Biochemist: Which surface of the target, a bacterial diphthine--ammonia ligase, does this 94-residue minibinder cover?

The target sequence is MITKVIFNWSSGKDSALALYKILQDPSIEITALLTSVSQQYQRISMHGVRTELLEAQAKSLGLPLHKMEIPEMPTMEMYEQIMQHTLQDFKEKGVTHSVFGDIFLEDLRQYRENKLAVMGFKGLFPLWKRDTKELIQEFLDLGFKTIVTCVNERHLDKSFVGRIIDAQFMADLPEGVDVCGENGEFHTFTFDGPLFSKPIEFEKGEIVYRKYERPKEKTSNTACDTDDTAFDYGFWYCDLLPVN

The starting binder is GLQALFLDLLEVLDSGDLTPQEAYDEMMDAYDDHKANNDVSQGEKDFMDALMNQFKAIVDDPDLTDDEAIDKLQKANNFFMNMYEAMDAMFPAN

In silico complex, binder last:
Amino acid sequence: MITKVIFNWSSGKDSALALYKILQDPSIEITALLTSVSQQYQRISMHGVRTELLEAQAKSLGLPLHKMEIPEMPTMEMYEQIMQHTLQDFKEKGVTHSVFGDIFLEDLRQYRENKLAVMGFKGLFPLWKRDTKELIQEFLDLGFKTIVTCVNERHLDKSFVGRIIDAQFMADLPEGVDVCGENGEFHTFTFDGPLFSKPIEFEKGEIVYRKYERPKEKTSNTACDTDDTAFDYGFWYCDLLPVN
Amino acid sequence: GLQALFLDLLEVLDSGDLTPQEAYDEMMDAYDDHKANNDVSQGEKDFMDALMNQFKAIVDDPDLTDDEAIDKLQKANNFFMNMYEAMDAMFPAN
């Protein structure tokens, strides 16, 4: 019996390793990679990677890509409605499972499974509960190559963004940072490895900072935002440029 | 949106001076305040309720030290925050 799945594809290392594992199971058929992209900016919603590079990945992997086009400034409800419509379309094609690269957050997995069950889908979690030090080493040993596109400033400084993950990157990580970035410490773009028919070509672009800002409603003391809003939370991004 | 709430939760977890139960209580207070002062969609409520349930399970785990529990609270918050960010399109324009 063949199980038809959609595969939630982030463009990063966890997705690539999870995909490798799923493809070792001959009872599974991947109907499409599924990725959320900004309709307006043509970038992957979470990672900021340009849609042209995402498309190059899917082409090199030889798998169909379904881009979920997300409008500017979406609400969470709008996102969920788009996802439900997308899942319904795949359900009509006989898809029964959705694959995720999540590793260990029990209540996140439960949240995903509950949302899927409403649509009659089940989740698959090929990397579940694996030791992240073992996972990153396996990823590198298999020959995958990945570049850091985004770092969370709470965990990693700017110098880590735009680096290739290799032995030196691993040696440089501060204590307490997960080597797979599973706590949101960093995000990656995987551009080569055993599943790719050819490496994805790109150039590094600008490094930019983006931070969350508190809503700009009135503060209690009527002053403009000051040191009382000093707790900020932001990310450094390294843009990746397609090469033709 | 949930952005300001996530910043409030992160601030609680960064304080370094709270027991896991104290941190949970302050985070729940922040969530209750957010619900009282904002229109919260059912999707947002489901999402945040899942996170708060994860927090409760961590705090109630008798096998965790206080340091281990705080670490797990931070990890759960970071992961949910990252998932929310995927819906918020936080990246450079153009």

Structural biologist: Binder helices 3 and 4 cover a largely hydrophobic patch that includes target Met76, Leu105, Leu108 and Tyr111, with charged residues alongside. Helix 1 meets the target loops carrying Tyr212, Arg214 and Phe231, and the binder's tail reaches target Tyr41 and Arg43. All the structures and binding effects we discuss are computed, not measured.

Biochemist: Each trial is compared with the incumbent, the best design so far. Is binder Asp46→His predicted to gain or lose affinity?

Structural biologist: It is expected to lose a great deal. Asp46, on helix 3, forms a salt bridge with target Lys115. With histidine, the binder cannot be placed reliably, so there are no new contacts to inspect. Losing the negative charge is a plausible cause.

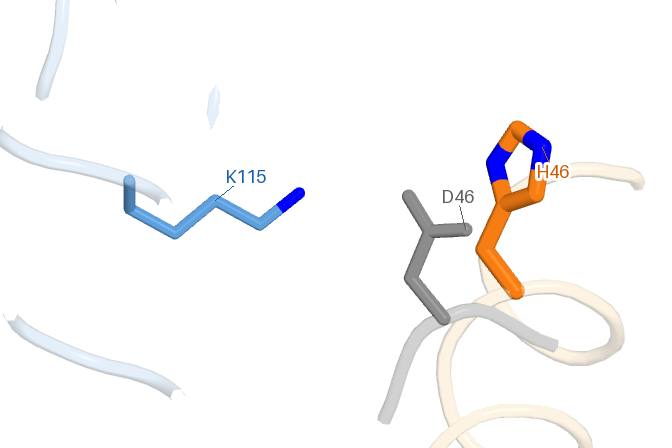
Asp46→His near target Lys115, with the old side chain gray, the new one orange and target residues blue. In every panel, a dashed line is a polar contact in that particular model; some don't hold up in repeat predictions, and the text doesn't count them.

Biochemist: After Gly43→Ala, does the binder attach better than before?

Structural biologist: Yes, it is predicted to. Glycine at this helix 3 position only grazes target Met76 and Glu80, whereas alanine rests against both and against Glu77. Binder Gln54 also gains a hydrogen bond to the backbone of target Glu106. The methyl group probably fills a small gap and may steady the helix. Ala43 is carried forward.

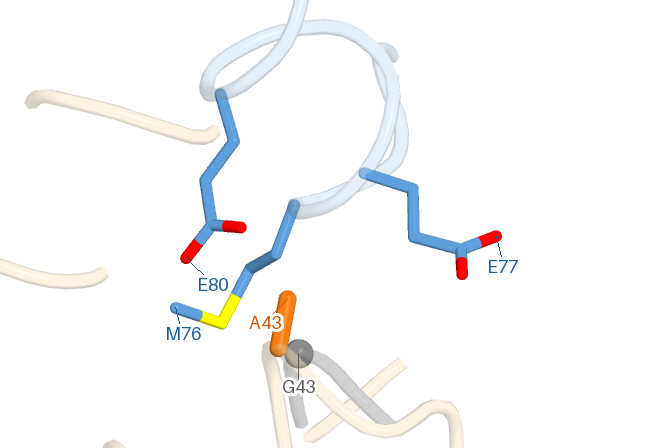
Gly43→Ala with target Met76, Glu77 and Glu80.

Biochemist: If Glu44→Gln + Asp46→Ala were built, would it beat the incumbent?

Structural biologist: Probably not; it is expected to fall far short. In the incumbent, Glu44 touches target Met76 and Asp46 pairs with target Lys115, but the variant has no dependable binding arrangement. Neither substitution can be blamed alone, though both trials that remove the charge at 46 fare badly.

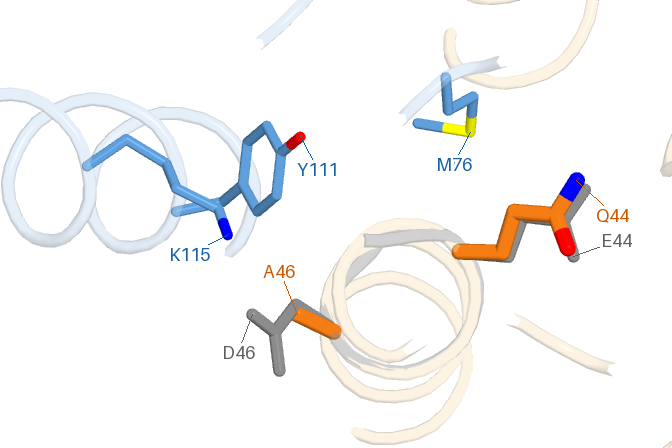
Glu44→Gln + Asp46→Ala laid onto the earlier design's pose, with target Met76, Tyr111 and Lys115.

Biochemist: What is the predicted effect of Phe79→His on binding?

Structural biologist: None. Phe79, on helix 4, contacts target Leu105, Leu108 and Glu182. Histidine keeps Leu105 and hydrogen-bonds to target Asp107 and Asn183, but binder Gln54 loses its bonds to the target backbone at Glu106 and Asp107. The gains and losses may cancel, and the incumbent stays.

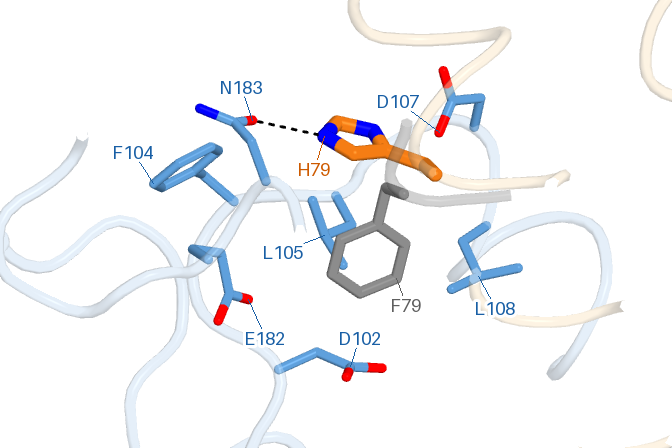
Phe79→His among target residues including Leu105, Asp107, Leu108 and Asn183.

Biochemist: What's the verdict on Phe79→Val?

Structural biologist: Very favourable: predicted binding improves greatly. Valine keeps the contact with target Leu105, gives up Leu108 and Glu182, and meets Asn183. A compact hydrophobic side chain may fit here more comfortably than either ring, although the contacts alone don't explain so large a gain. Val79 joins the incumbent.

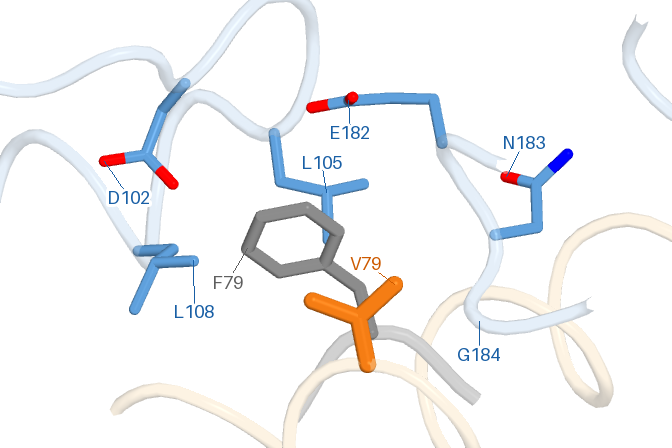
Phe79→Val among target residues including Leu105, Leu108, Glu182 and Asn183.

Biochemist: Is Phe91→Trp worse at binding than the incumbent?

Structural biologist: No, they're predicted to be comparable. In the binder's tail, Phe91 lies against target Tyr237. The larger tryptophan also reaches target Arg43, Gly48, Val208 and Asp239, yet the extra contact brings no advantage, so phenylalanine stays.

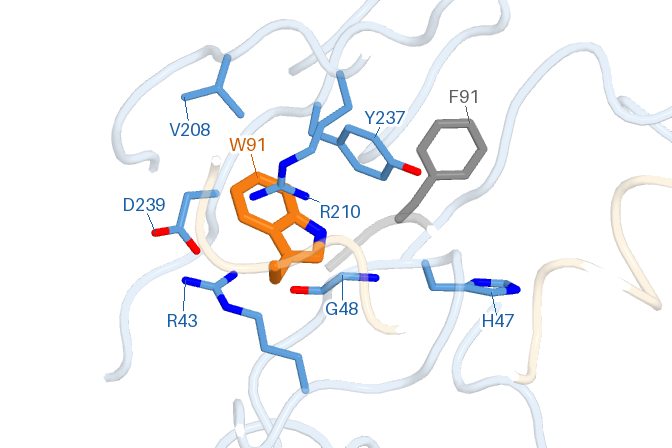
Phe91→Trp, the old binder laid onto the new pose, near target Arg43, Gly48, Val208, Tyr237 and Asp239.

Biochemist: Should Asn94→Gln gain or lose affinity?

Structural biologist: Likely neither; affinity is expected to hold. The binder's terminal asparagine only brushes target Arg43 and Arg210, and glutamine finds no lasting partner, so little seems to be at stake.

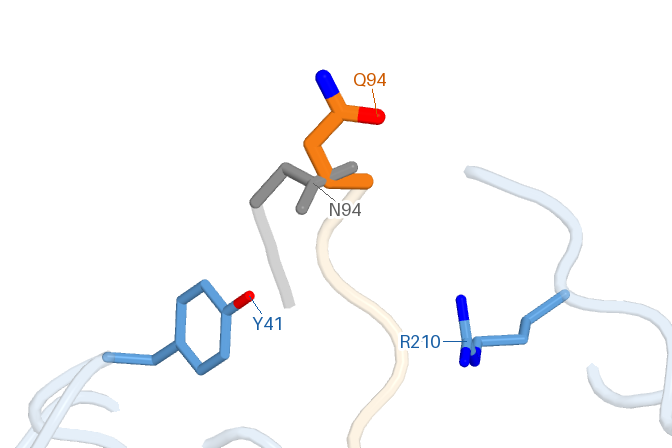
Asn94→Gln with target Tyr41 and Arg210.

Biochemist: Does the binder hold on better after Asp88→Gly?

Structural biologist: Yes, according to the prediction. Asp88, at the end of helix 4, scarcely meets target Pro74, and glycine makes only faint contact with target Ser45, Ile70, Met73 and Pro74. Elsewhere, binder Pro92 settles against target Lys211 and Tyr212, while binder Ala86 loses a backbone hydrogen bond to target Ser45. Removing the charge or loosening the helix end may let the tail sit better. Gly88 is kept.

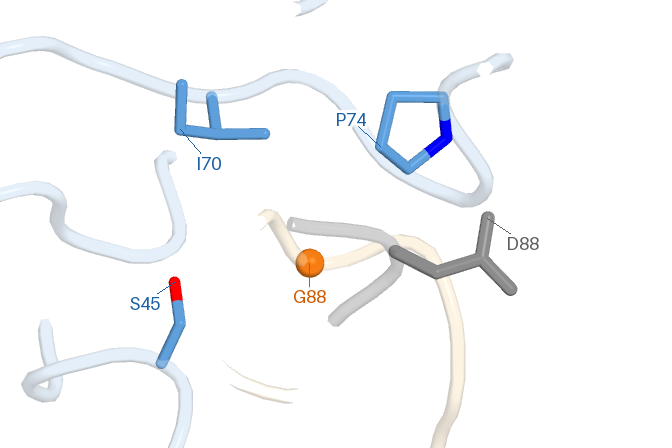
Asp88→Gly with target Ser45, Ile70 and Pro74.

Biochemist: Would Ala50→Leu, if made, outdo the incumbent?

Structural biologist: Probably not; its computed binding is far weaker. Either residue touches target Tyr111 from helix 3, but with leucine, binder Ala43 loses contact with target Met76 and Glu80, and Asp46 no longer nestles against target Lys115. I infer that the extra bulk props the helix away from the surface.

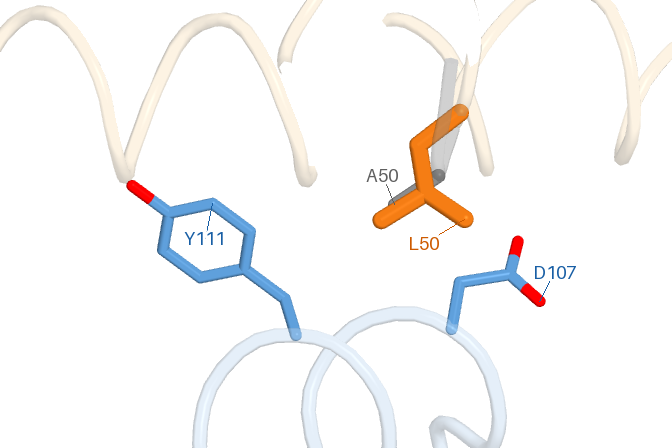
Ala50→Leu with target Asp107 and Tyr111.

Biochemist: Give me a verdict on the modelled binding consequence of Glu11→Gln.

Structural biologist: None. Glu11, on helix 1, forms a salt bridge with target Arg214. Glutamine offers a hydrogen bond instead and still touches target Phe231, though binder Leu7 loses its backbone bond to that arginine. A neutral polar partner appears sufficient, but the incumbent stands.

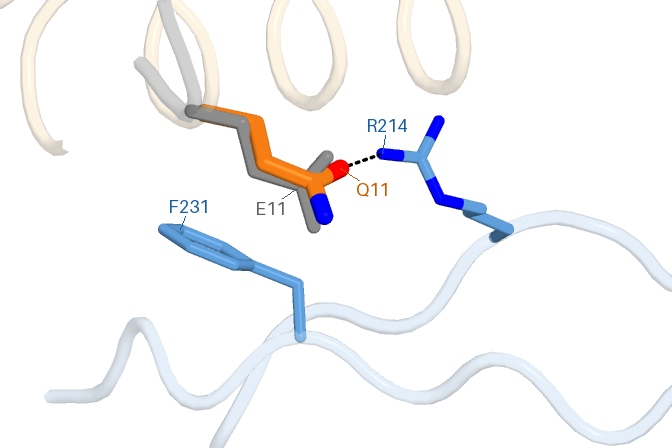
Glu11→Gln with target Arg214 and Phe231.

Biochemist: And the verdict on Asp14→Trp + Phe91→Tyr?

Structural biologist: Neutral, with predicted binding unchanged. On helix 1, tryptophan trades Asp14's salt bridge to target Arg154 for packing against Arg154 and His155, while retaining target Phe231. In this comparison, both phenylalanine and tyrosine at binder position 91 merely skim target Tyr212. Neither substitution is kept.

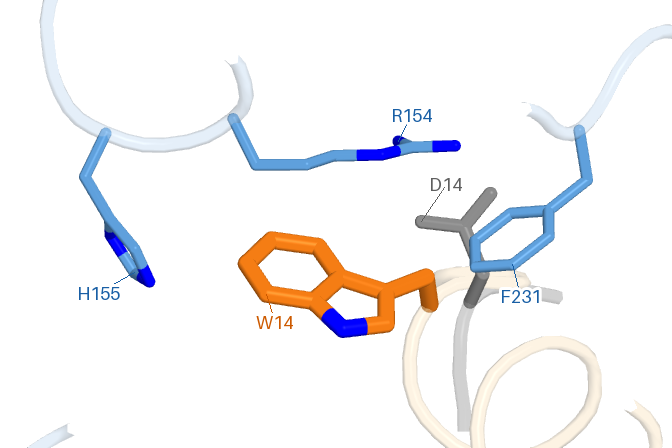
Asp14→Trp with target Arg154, His155 and Phe231.

Biochemist: Does Leu10→Ile bind worse than the incumbent?

Structural biologist: No, they're comparable as modelled. Both isomers sit against target Phe231 and Tyr233 from helix 1, although binder Asp14 loses touch with Phe231. These aromatic rings seem to accept either branching pattern.

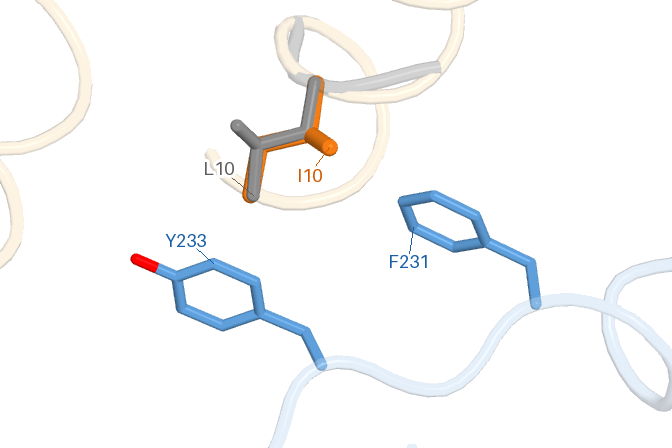
Leu10→Ile with target Phe231 and Tyr233.

Biochemist: Is Ala43→Lys predicted to gain or lose affinity?

Structural biologist: It is predicted to lose affinity. Lysine forms a salt bridge with target Glu80 and still meets Glu77, but it loses alanine's contact with Met76 and brings a positive charge close to target Lys115. Binder Asp46 also loses its packing against that target lysine. Repulsion and a poorer fit may outweigh the new bridge, so Ala43 stays.

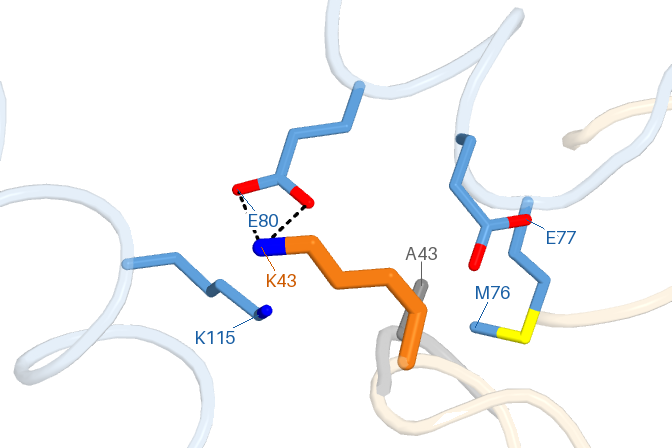
Ala43→Lys with target Met76, Glu77, Glu80 and Lys115.

Biochemist: After Asp14→Ala, does the binder attach more tightly?

Structural biologist: No, it is expected to attach about as before. Alanine keeps the contact with target Phe231 and gives up the salt bridge to target Arg154, which suggests that this bridge contributes little overall.

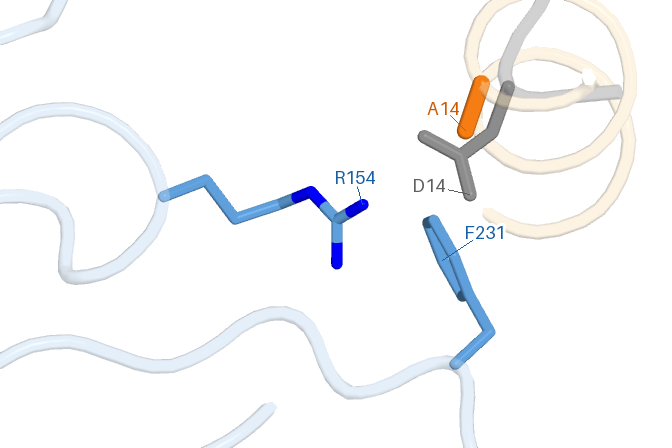
Asp14→Ala with target Arg154 and Phe231.

Biochemist: Suppose Pro92→His were built. Would it beat the incumbent?

Structural biologist: Probably not; they'd be even, by the prediction. Proline lies along target Arg210, Lys211 and Tyr212, whereas histidine meets target Tyr41. The tail appears to have more than one acceptable resting place.

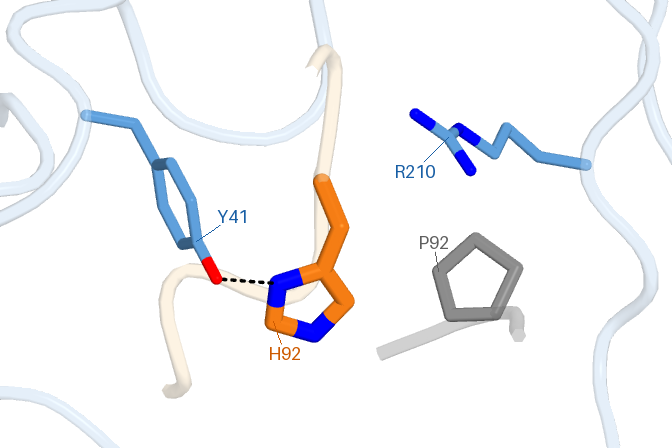
Pro92→His, the old binder laid onto the new pose, with target Tyr41 and Arg210.

Biochemist: What change in binding is computed for Asp14→Glu + Ala93→Asn?

Structural biologist: None. Glu14 hydrogen-bonds to target Tyr233 in place of aspartate's contacts with Arg154 and Phe231. In the tail, Asn93 preserves alanine's backbone-to-backbone bond with target Lys211 and adds a hydrogen bond to target Glu213. The pair is not carried forward.

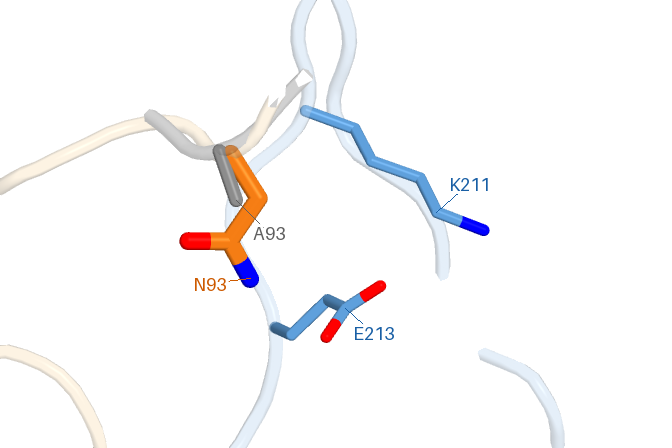
Ala93→Asn with target Lys211 and Glu213.

Biochemist: How do you judge Leu10→Val?

Structural biologist: Neutral; modelled binding is unchanged. Though shorter than leucine, valine still reaches target Phe231 and Tyr233. As with isoleucine, binder Asp14 slips off Phe231 at no evident cost. Leu10 remains.

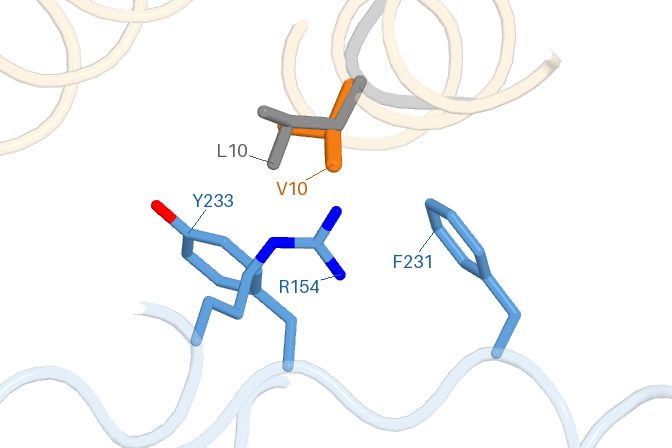
Leu10→Val with target Arg154, Phe231 and Tyr233.

Biochemist: Is Ala57→Lys + Met83→Glu worse at binding than the incumbent?

Structural biologist: No, it's predicted to be better. Ala57, on helix 3, hardly reaches target Asp107, whereas lysine forms a salt bridge with it. On helix 4, Met83's packing against target Leu108, Tyr111 and Arg112 gives way to a salt bridge from Glu83 to Arg112. Binder Ala89 also gains contact with target Ser38 and Ile70, while binder Glu85 loses a hydrogen bond to target Tyr212. Matching the charges plausibly helps, but neither substitution can take the credit alone. Both are kept.

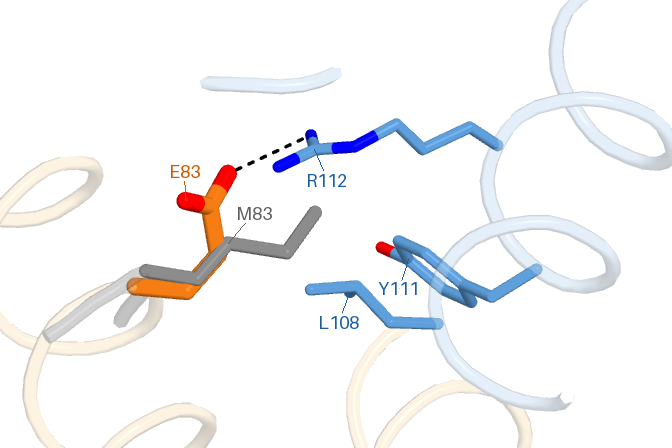
Met83→Glu with target Leu108, Tyr111 and Arg112.

Biochemist: Which design comes out best overall?

Structural biologist: The one carrying Gly43→Ala + Ala57→Lys + Phe79→Val + Met83→Glu + Asp88→Gly. It is predicted to bind far better than the starting binder, and its interface is modelled with confidence.

Its sequence is GLQALFLDLLEVLDSGDLTPQEAYDEMMDAYDDHKANNDVSQAEKDFMDALMNQFKKIVDDPDLTDDEAIDKLQKANNVFMNEYEAMGAMFPAN

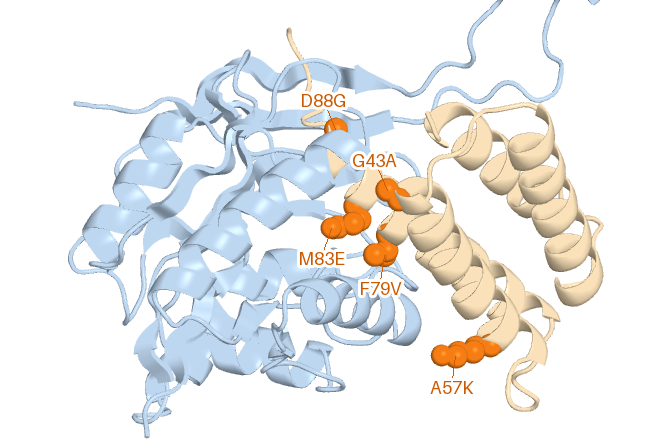
The whole final complex, target pale blue and binder pale orange, with side chains that differ from the start as orange spheres.

Biochemist: So what does this target want from a binder?

Structural biologist: The predictions favour a close fit along binder helices 3 and 4: alanine at 43 beside target Met76, alanine at 50 against target Tyr111, and valine rather than a ring at 79 beside target Leu105. Glycine is preferred to aspartate at 88. Binder Phe47, Phe80 and Met87 supply further hydrophobic contact, and Gln54 bonds to the target backbone, though no trial varies them.

Around that patch they favour complementary charges: Asp46 facing target Lys115 and, taken together, Lys57 and Glu83 facing target Asp107 and Arg112. Helix 1 and the tail are more tolerant. Position 10 accepts leucine, isoleucine or valine, position 11 accepts glutamate or glutamine, and the substitutions tried at 14 and 91 to 94 leave predicted binding about the same. The changes to avoid, on these predictions, are removing the negative charge at 46, adding bulk at 50 and placing a long, positive side chain at 43.